An arginine on a strand of the Polynucleobacter copper-binding protein marks this target site, alongside a second arginine, two lysines and a cluster of methionines. An 83-residue minibinder meets this surface with its strands, loops and second helix.

Target sequence: MKKIITLMMCLVSFAVGATEWTKGEIRRVDAENKKVTIKHEEIKSLDMAPMSMVFNVETTEVLKGVNPGDQVEFVAEQKGTKLFAKQLRKIP

Starting binder: SEAEEARRVAREAIELLKRRGAREVIIEVFIERERGGTVIYFNVLIIFSPGLIYDVKMRVPYEDLKSDVFFILEDVIEEAENQ

The two are predicted to dock like this:
């Protein structure tokens, strides 16, 4: 009688629906053109090292109350070649 | 070509930085074809003085090449001028 001990590989698929919040400092705001420069920390979901980048925003509401020098958390998204800050909030 | 334009923007960036007080500027230009279009990476080393050196990495969609490069560089220049 052959005993086969099959290690049951539990493929636990965690839903990757958790929002990634990235820390950064606001450098420049151009509300007219819906752009913001952020000196950001690593963005793991996009495989991006810390750098300063121009992010687009879909509406100027995202930039409400946002000023150069602010420490923030934001949600980055890539649409084609463009980067967007979908959500942005100040860090107290 | 996109490469020629990226190099032209890099030369314009060097000229701007030197006009604004940079002693030395080195810019590496990398071009990547991504889904949705072409993206340009710039690695910019800027020496304003022995104690004021910036290492700036940028990722810029080709369609926003000129606007985004100079938008980021103006921030760096203004920071350096306030030192």
């Amino acid at each position: 009688m052959k005993k086969i001990i099959t290690l049951m590989m539990c493929l636990v698929s965690f839903a990757v629906g958790a929002t990634e919040w990235t820390k950064g400092e606001i450098r420049r705001v151009d509300a007219e053109n819906k752009k913001v420069t952020i000196k950001h920390e690593e963005i793991k979901s996009l495989d991006m090292a810390p750098m300063s980048m121009v992010f687009n925003v879909e509406t100027t509401e995202v930039l409400k109350g946002v000023n150069p020098g602010d420490q923030v958390e934001f949600v980055a998204e890539q649409k084609g070649t463009k980067l967007f800050a979908k959500q942005l909030r100040k860090i107290p | 070509s996109e490469a020629e334009e990226a190099r032209r923007v890099a030369r314009e960036a060097i000229e701007l930085l030197k006009r604004r007080g940079a002693r030395e500027v080195i810019i590496e230009v990398f071009i990547e074809r991504e889904r949705g279009g072409t993206v340009i990476y710039f690695n910019v080393l800027i020496i304003f003085s022995p104690g004021l050196i910036y290492d700036v990495k940028m990722r810029v969609p080709y369609e926003d090449l000129k606007s985004d490069v100079f938008f980021i560089l103006e921030d760096v220049i203004e920071e350096a001028e306030n030192q």

All structures and outcomes here are computed predictions, not measurements. Each step mutates the working design, the best binder so far. Residues belong to the binder unless marked as the target's.

## Step 1: Position 71

Q: F71, on helix 2, rests against target R28, D30 and T37. Is F71->M predicted to strengthen or weaken binding?

A: It is predicted to strengthen it, and M71 joins the working design. Methionine keeps target R28 and trades the other contacts for target K35, V36 and V54. A flexible chain may follow this surface better than a rigid ring.

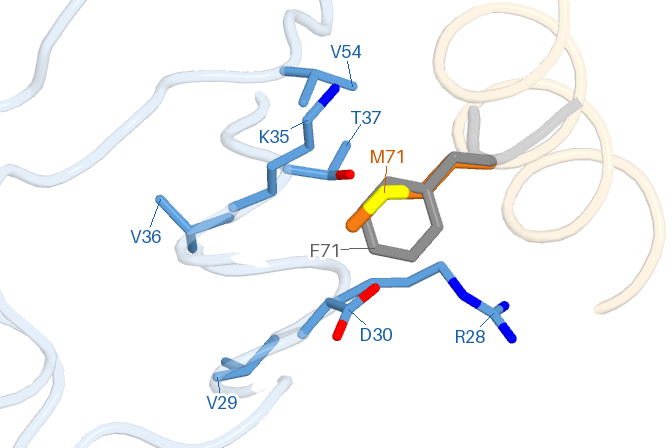
F71->M, with the old side chain gray, the new one orange and target residues, including R28, K35, V36 and V54, blue. Dashes in these pictures mark polar contacts in a single prediction; the description keeps to bonds found in a majority of the models.

## Step 2: Positions 58 and 64

Q: M58, on strand 3, has no lasting target contact, while loop residue D64 forms salt bridges with target K35 and K82. Would you expect M58->V with D64->M to destabilise the complex?

A: Yes, it is likely destabilised severely, and both are dropped. The binder cannot be placed reliably. Lost charge pairing or altered packing within the binder could be responsible.

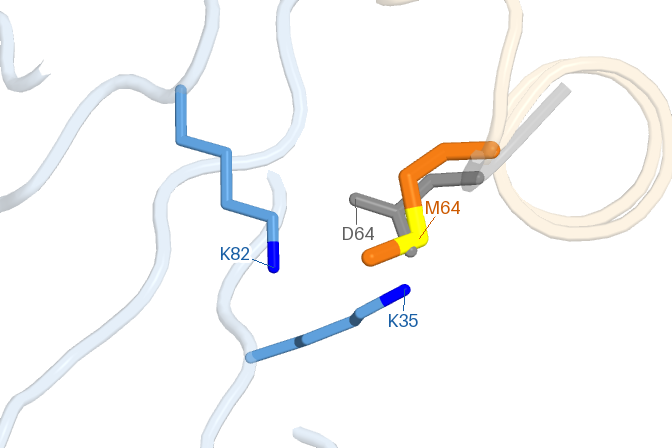
D64->M with target K35 and K82.

## Step 3: Positions 38 and 61

Q: T38, on strand 2, grazes target T81, and P61, on strand 3, lies against target T81 and K82. Would T38->N with P61->Q make the binder better?

A: Probably not; it looks far worse and is set aside. No dependable bound arrangement emerges. Both mutations may disturb the fit around target T81, but their effects cannot be separated.

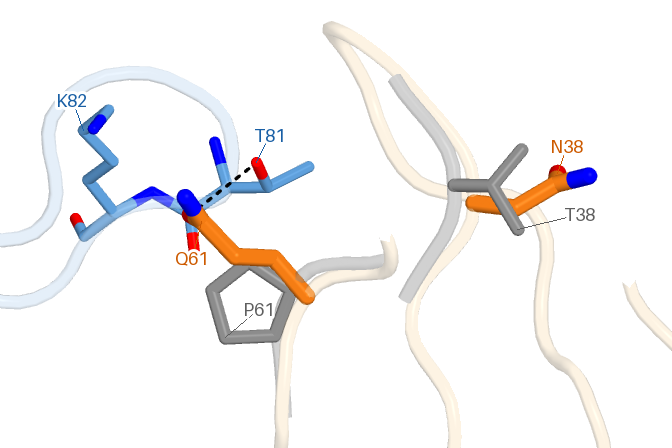
P61->Q and T38->N with target T81 and K82.

## Step 4: Position 36

Q: Loop residue G36 brushes target G80 and T81. What verdict would you give G36->A?

A: Neutral; predicted binding is about flat, so G36 stays. Alanine settles against target G80, but one added methyl group probably buries too little surface to matter.

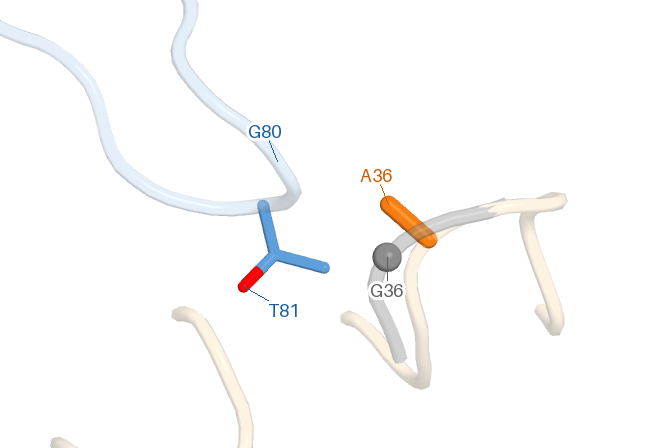
G36->A with target G80 and T81.

## Step 5: Position 61

Q: P61 contacts target T81 and K82. How does P61->N alone alter the interaction?

A: The modelled interaction is diminished, and proline stays. Asparagine keeps both contacts and adds hydrogen bonds to target T81, including its backbone, while M71 loses target V36. Proline's restraint on the binder backbone may be worth more than hydrogen bonds that must compete with water.

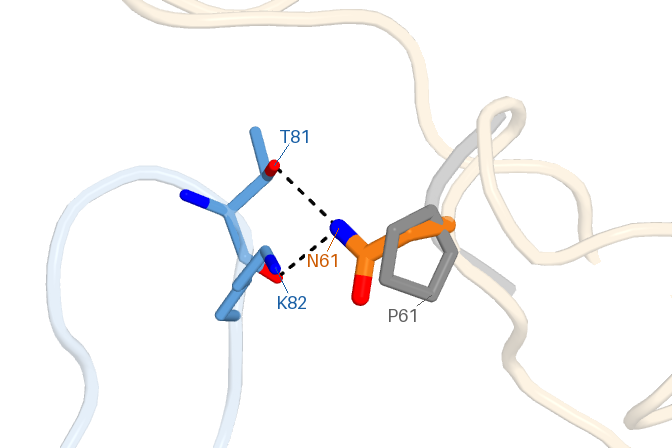
P61->N with target T81 and K82.

## Step 6: Positions 24, 34 and 77

Q: On strand 1, E34 hydrogen-bonds to target Q78. Neither E24, on that strand, nor I77, on helix 2, consistently meets the target. What is expected from E24->K, E34->Q and I77->L?

A: Binding is likely impaired relative to the working design, so none is kept. Q34 retains the hydrogen bond and I72 gains target M53, but M71 loses target K35 and V36. That looser packing may contribute, as may a less negative binder facing a basic site.

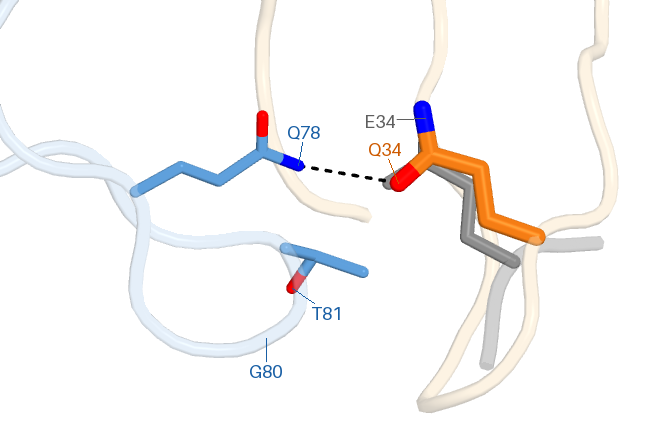
E34->Q with target Q78, G80 and T81.

## Step 7: Position 78

Q: E78, on helix 2, forms a salt bridge with target R28. Is E78->Y predicted to strengthen or weaken binding?

A: It is predicted to weaken it, and E78 remains. Tyrosine finds no stable partner on the target. A new hydrogen bond from S67 to target K35 apparently cannot replace the lost charge pair.

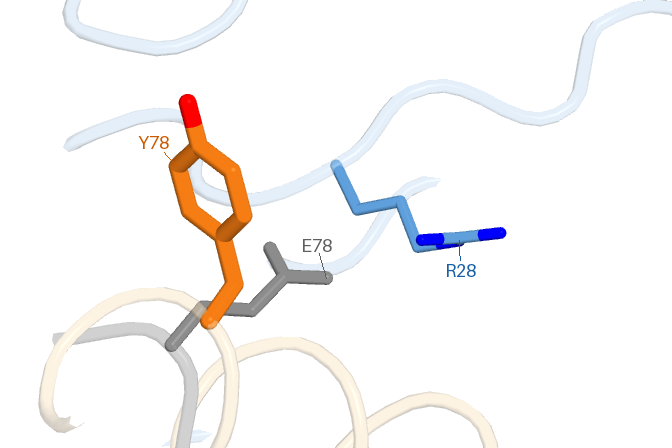
E78->Y with target R28.

## Step 8: Positions 7, 75 and 79

Q: R7, on helix 1, makes no sustained target contact, while D75 and E79, on helix 2, both form salt bridges with target R27. Would you expect R7->I, D75->G and E79->D to destabilise the complex?

A: No, it is likely stabilised greatly, and all three are carried forward. G75 only skims target R27 and R28. D79 leans on target R27 and keeps that salt bridge, though it sits near the like charge of target E25.

Elsewhere, Y41 gains target M51, I72 gains target T37, and K57 makes a backbone-to-backbone hydrogen bond with target S52. P61 loses target K82, and D64 loses its bridge to target K35. Smaller side chains on the helix may let the binder settle closer, although no single mutation can be credited.

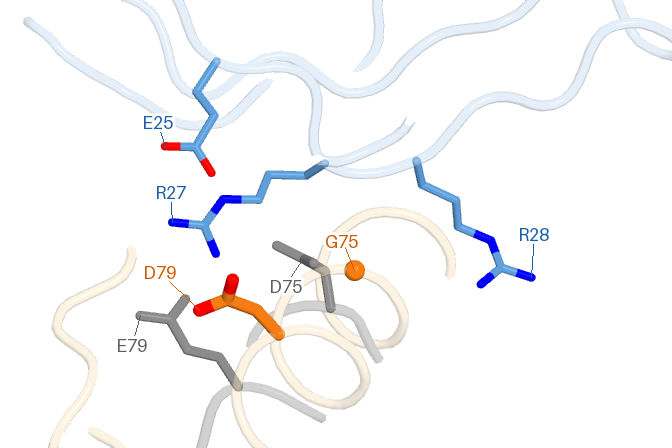
E79->D and D75->G with target E25, R27 and R28.

## Step 9: Position 34

Q: E34 still hydrogen-bonds to target Q78. Would E34->Q on its own make the binder better?

A: Probably not; it looks worse, so E34 stays. Glutamine loses the bond and only grazes target Q78 and T81. Since the step 6 variant keeps that bond and also fares worse, the negative charge itself may matter.

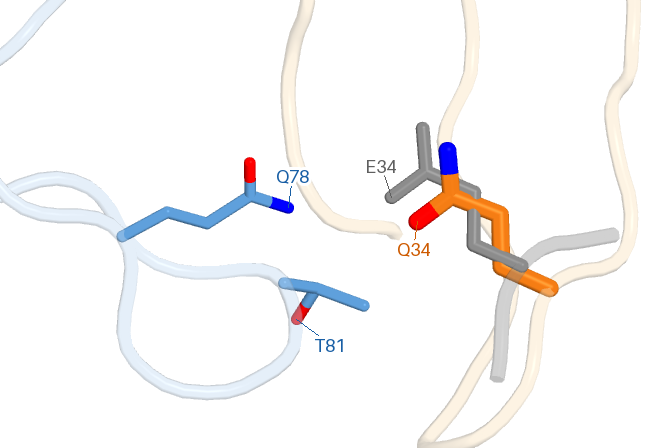
E34->Q with target Q78 and T81.

## Step 10: Position 59

Q: R59, on strand 3, lies across target M48 and M53 and hydrogen-bonds to the backbone of target T81. What verdict would you give R59->P?

A: Very unfavourable; predicted binding falls sharply, and R59 is retained. The variant has no trustworthy placement on the target. Proline lacks arginine's reach and hydrogen-bond donors, and it may also distort this strand.

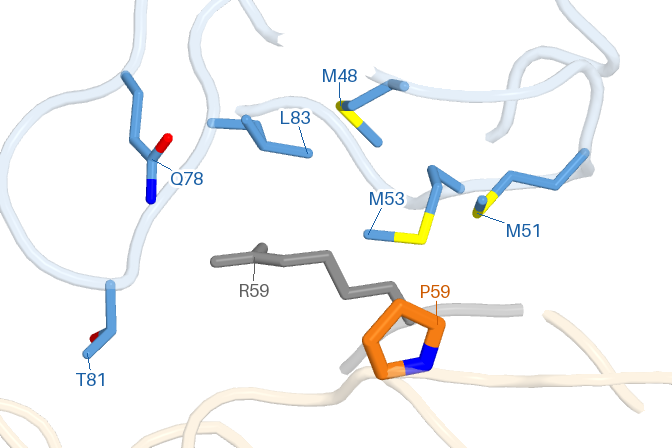
R59->P with target residues including M48, M53 and T81.

## Step 11: Positions 59, 75 and 76

Q: R59 engages target M48, M53 and T81. On helix 2, G75 lightly touches target R27 and R28, and V76 just reaches target R27. How do R59->I, G75->Y and V76->E alter the interaction?

A: The modelled interaction is greatly diminished, and all are discarded. I59 contacts target M51 and M53 without the hydrogen bond, Y75 rests on target R27, and E76 only brushes it. E63 and D64 gain polar contacts, but Y41, K57 and M71 lose target M51, S52 and V36 respectively. Losing arginine, enlarging position 75 or charging position 76 could each unseat the binder.

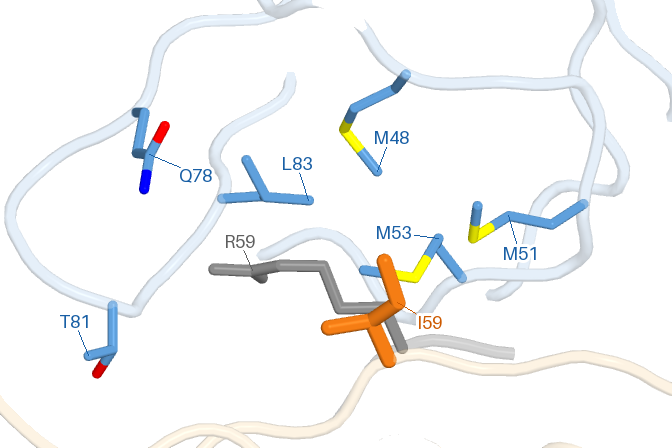
R59->I with target residues including M48, M51, M53 and T81.

## Step 12: Positions 29 and 36

Q: V29, on strand 1, has no regular target partner, and G36 skims target G80 and T81. What is expected from V29->P with G36->A?

A: Binding is likely improved, and both enter the working design. A36 meets target G80, P29 stays out of steady contact, and D79 loses its salt bridge to target R27. These contacts do not explain the gain. G36->A is neutral in step 4, which hints at a role for proline, but the background has since changed.

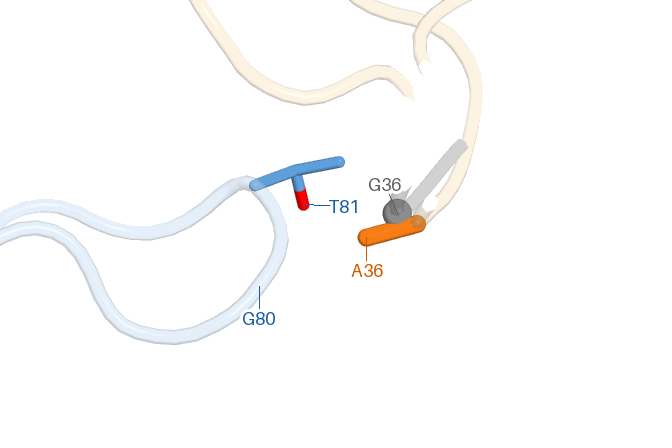
G36->A with target G80 and T81.

## Step 13: Positions 59 and 74

Q: R59 spans target M48 and M53 and bonds to the backbone of target T81, while E74, on helix 2, lies against target R28. Is R59->H with E74->Y predicted to strengthen or weaken binding?

A: It is predicted to weaken it greatly, and neither is kept. Both new residues preserve the packing partners, but H59 lacks the backbone bond. E34 loses its bond to target Q78, Y41 loses target M51, and several salt bridges rearrange. Histidine may be too short to replace arginine, though Y74 could share the blame.

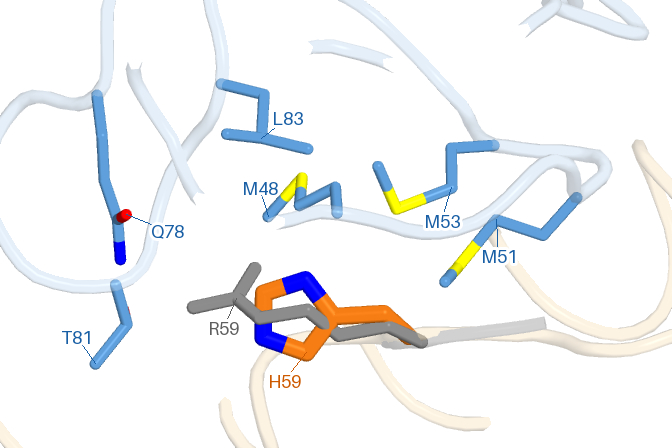
R59->H with target residues including M48, M53, Q78 and T81.

## Step 14: Position 36

Q: A36 sits against target G80. Would you expect A36->D to destabilise the complex?

A: No, stability likely stays about the same, and A36 remains. Aspartate keeps that contact, suggesting that this loop position tolerates small residues, charged or not.

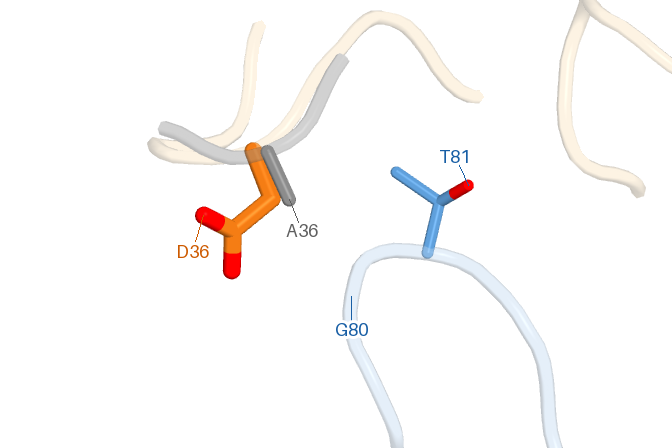
A36->D with target G80 and T81.

## Step 15: Positions 64, 75 and 78

Q: D64 and E78 form salt bridges with target K82 and R28 respectively, and G75 grazes target R27 and R28. Would D64->A, G75->Y and E78->Q make the binder better?

A: Probably not; it looks far worse, and the working design stands. No reliable complex is modelled. Removing two acids that face basic residues while adding bulk to the helix plausibly undermines the fit.

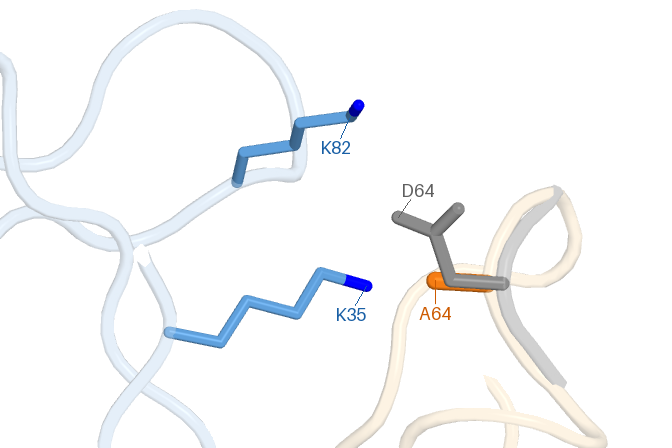
D64->A, laid onto the earlier design's pose, with target K35 and K82.

## Step 16: Positions 61 and 78

Q: P61 rests on target T81, and E78 pairs with target R28. What verdict would you give P61->I with E78->P?

A: Very unfavourable; predicted binding drops steeply, and both are rejected. I61 touches target T81 and K82, but P78 has no lasting contact. D64 regains target K35, while E34, Y41 and E63 each lose a contact. Proline removes the charge pair and may bend helix 2, though I61 could also contribute.

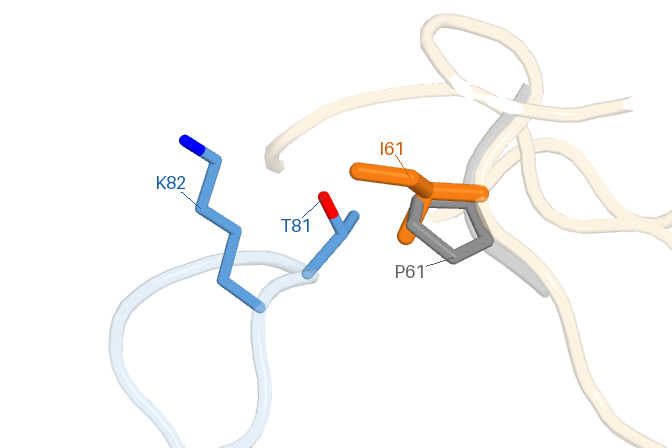
P61->I with target T81 and K82.

## What the predictions favour

The best design carries R7->I, V29->P, G36->A, F71->M, D75->G and E79->D, and is predicted to bind far better than the start.

Final binder: SEAEEAIRVAREAIELLKRRGAREVIIEPFIERERAGTVIYFNVLIIFSPGLIYDVKMRVPYEDLKSDVFMILEGVIEDAENQ

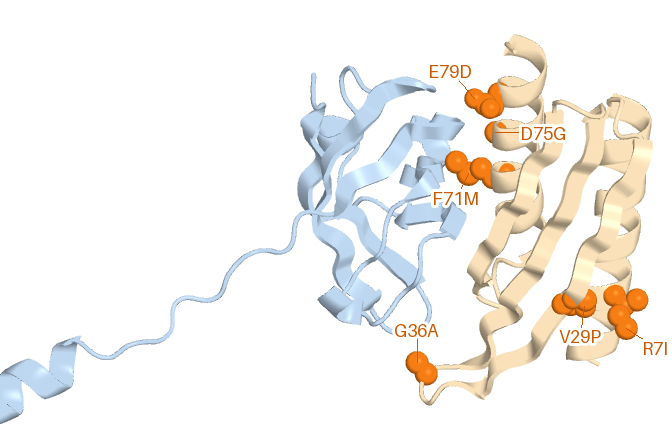
The final complex, with the target pale blue, the binder pale orange and side chains that differ from the start as orange spheres.

Along the binder's strands, the predictions favour arginine at 59, long enough to cover target M48 and M53 and bond to the backbone of target T81. Proline suits position 61. Y41 against target M51 and the backbone bond from K57 to target S52 accompany the largest gain.

On helix 2, they favour flexible, hydrophobic M71 beside I72 over target V54, and glycine at 75 with aspartate at 79, a pairing tested only as part of a group. Acids suit the surrounding positions: E78 faces target R28, E63 and D64 face target K82, D68 faces target K35, and E34 bonds to target Q78. Salt bridges to target R27 appear dispensable, and position 36 accepts several small residues.

The predictions argue against removing the charge at 34 or 78 and against replacing R59 or P61. Losing D64 or putting a bulky ring at 75 also looks risky, although that evidence comes only from combined mutations.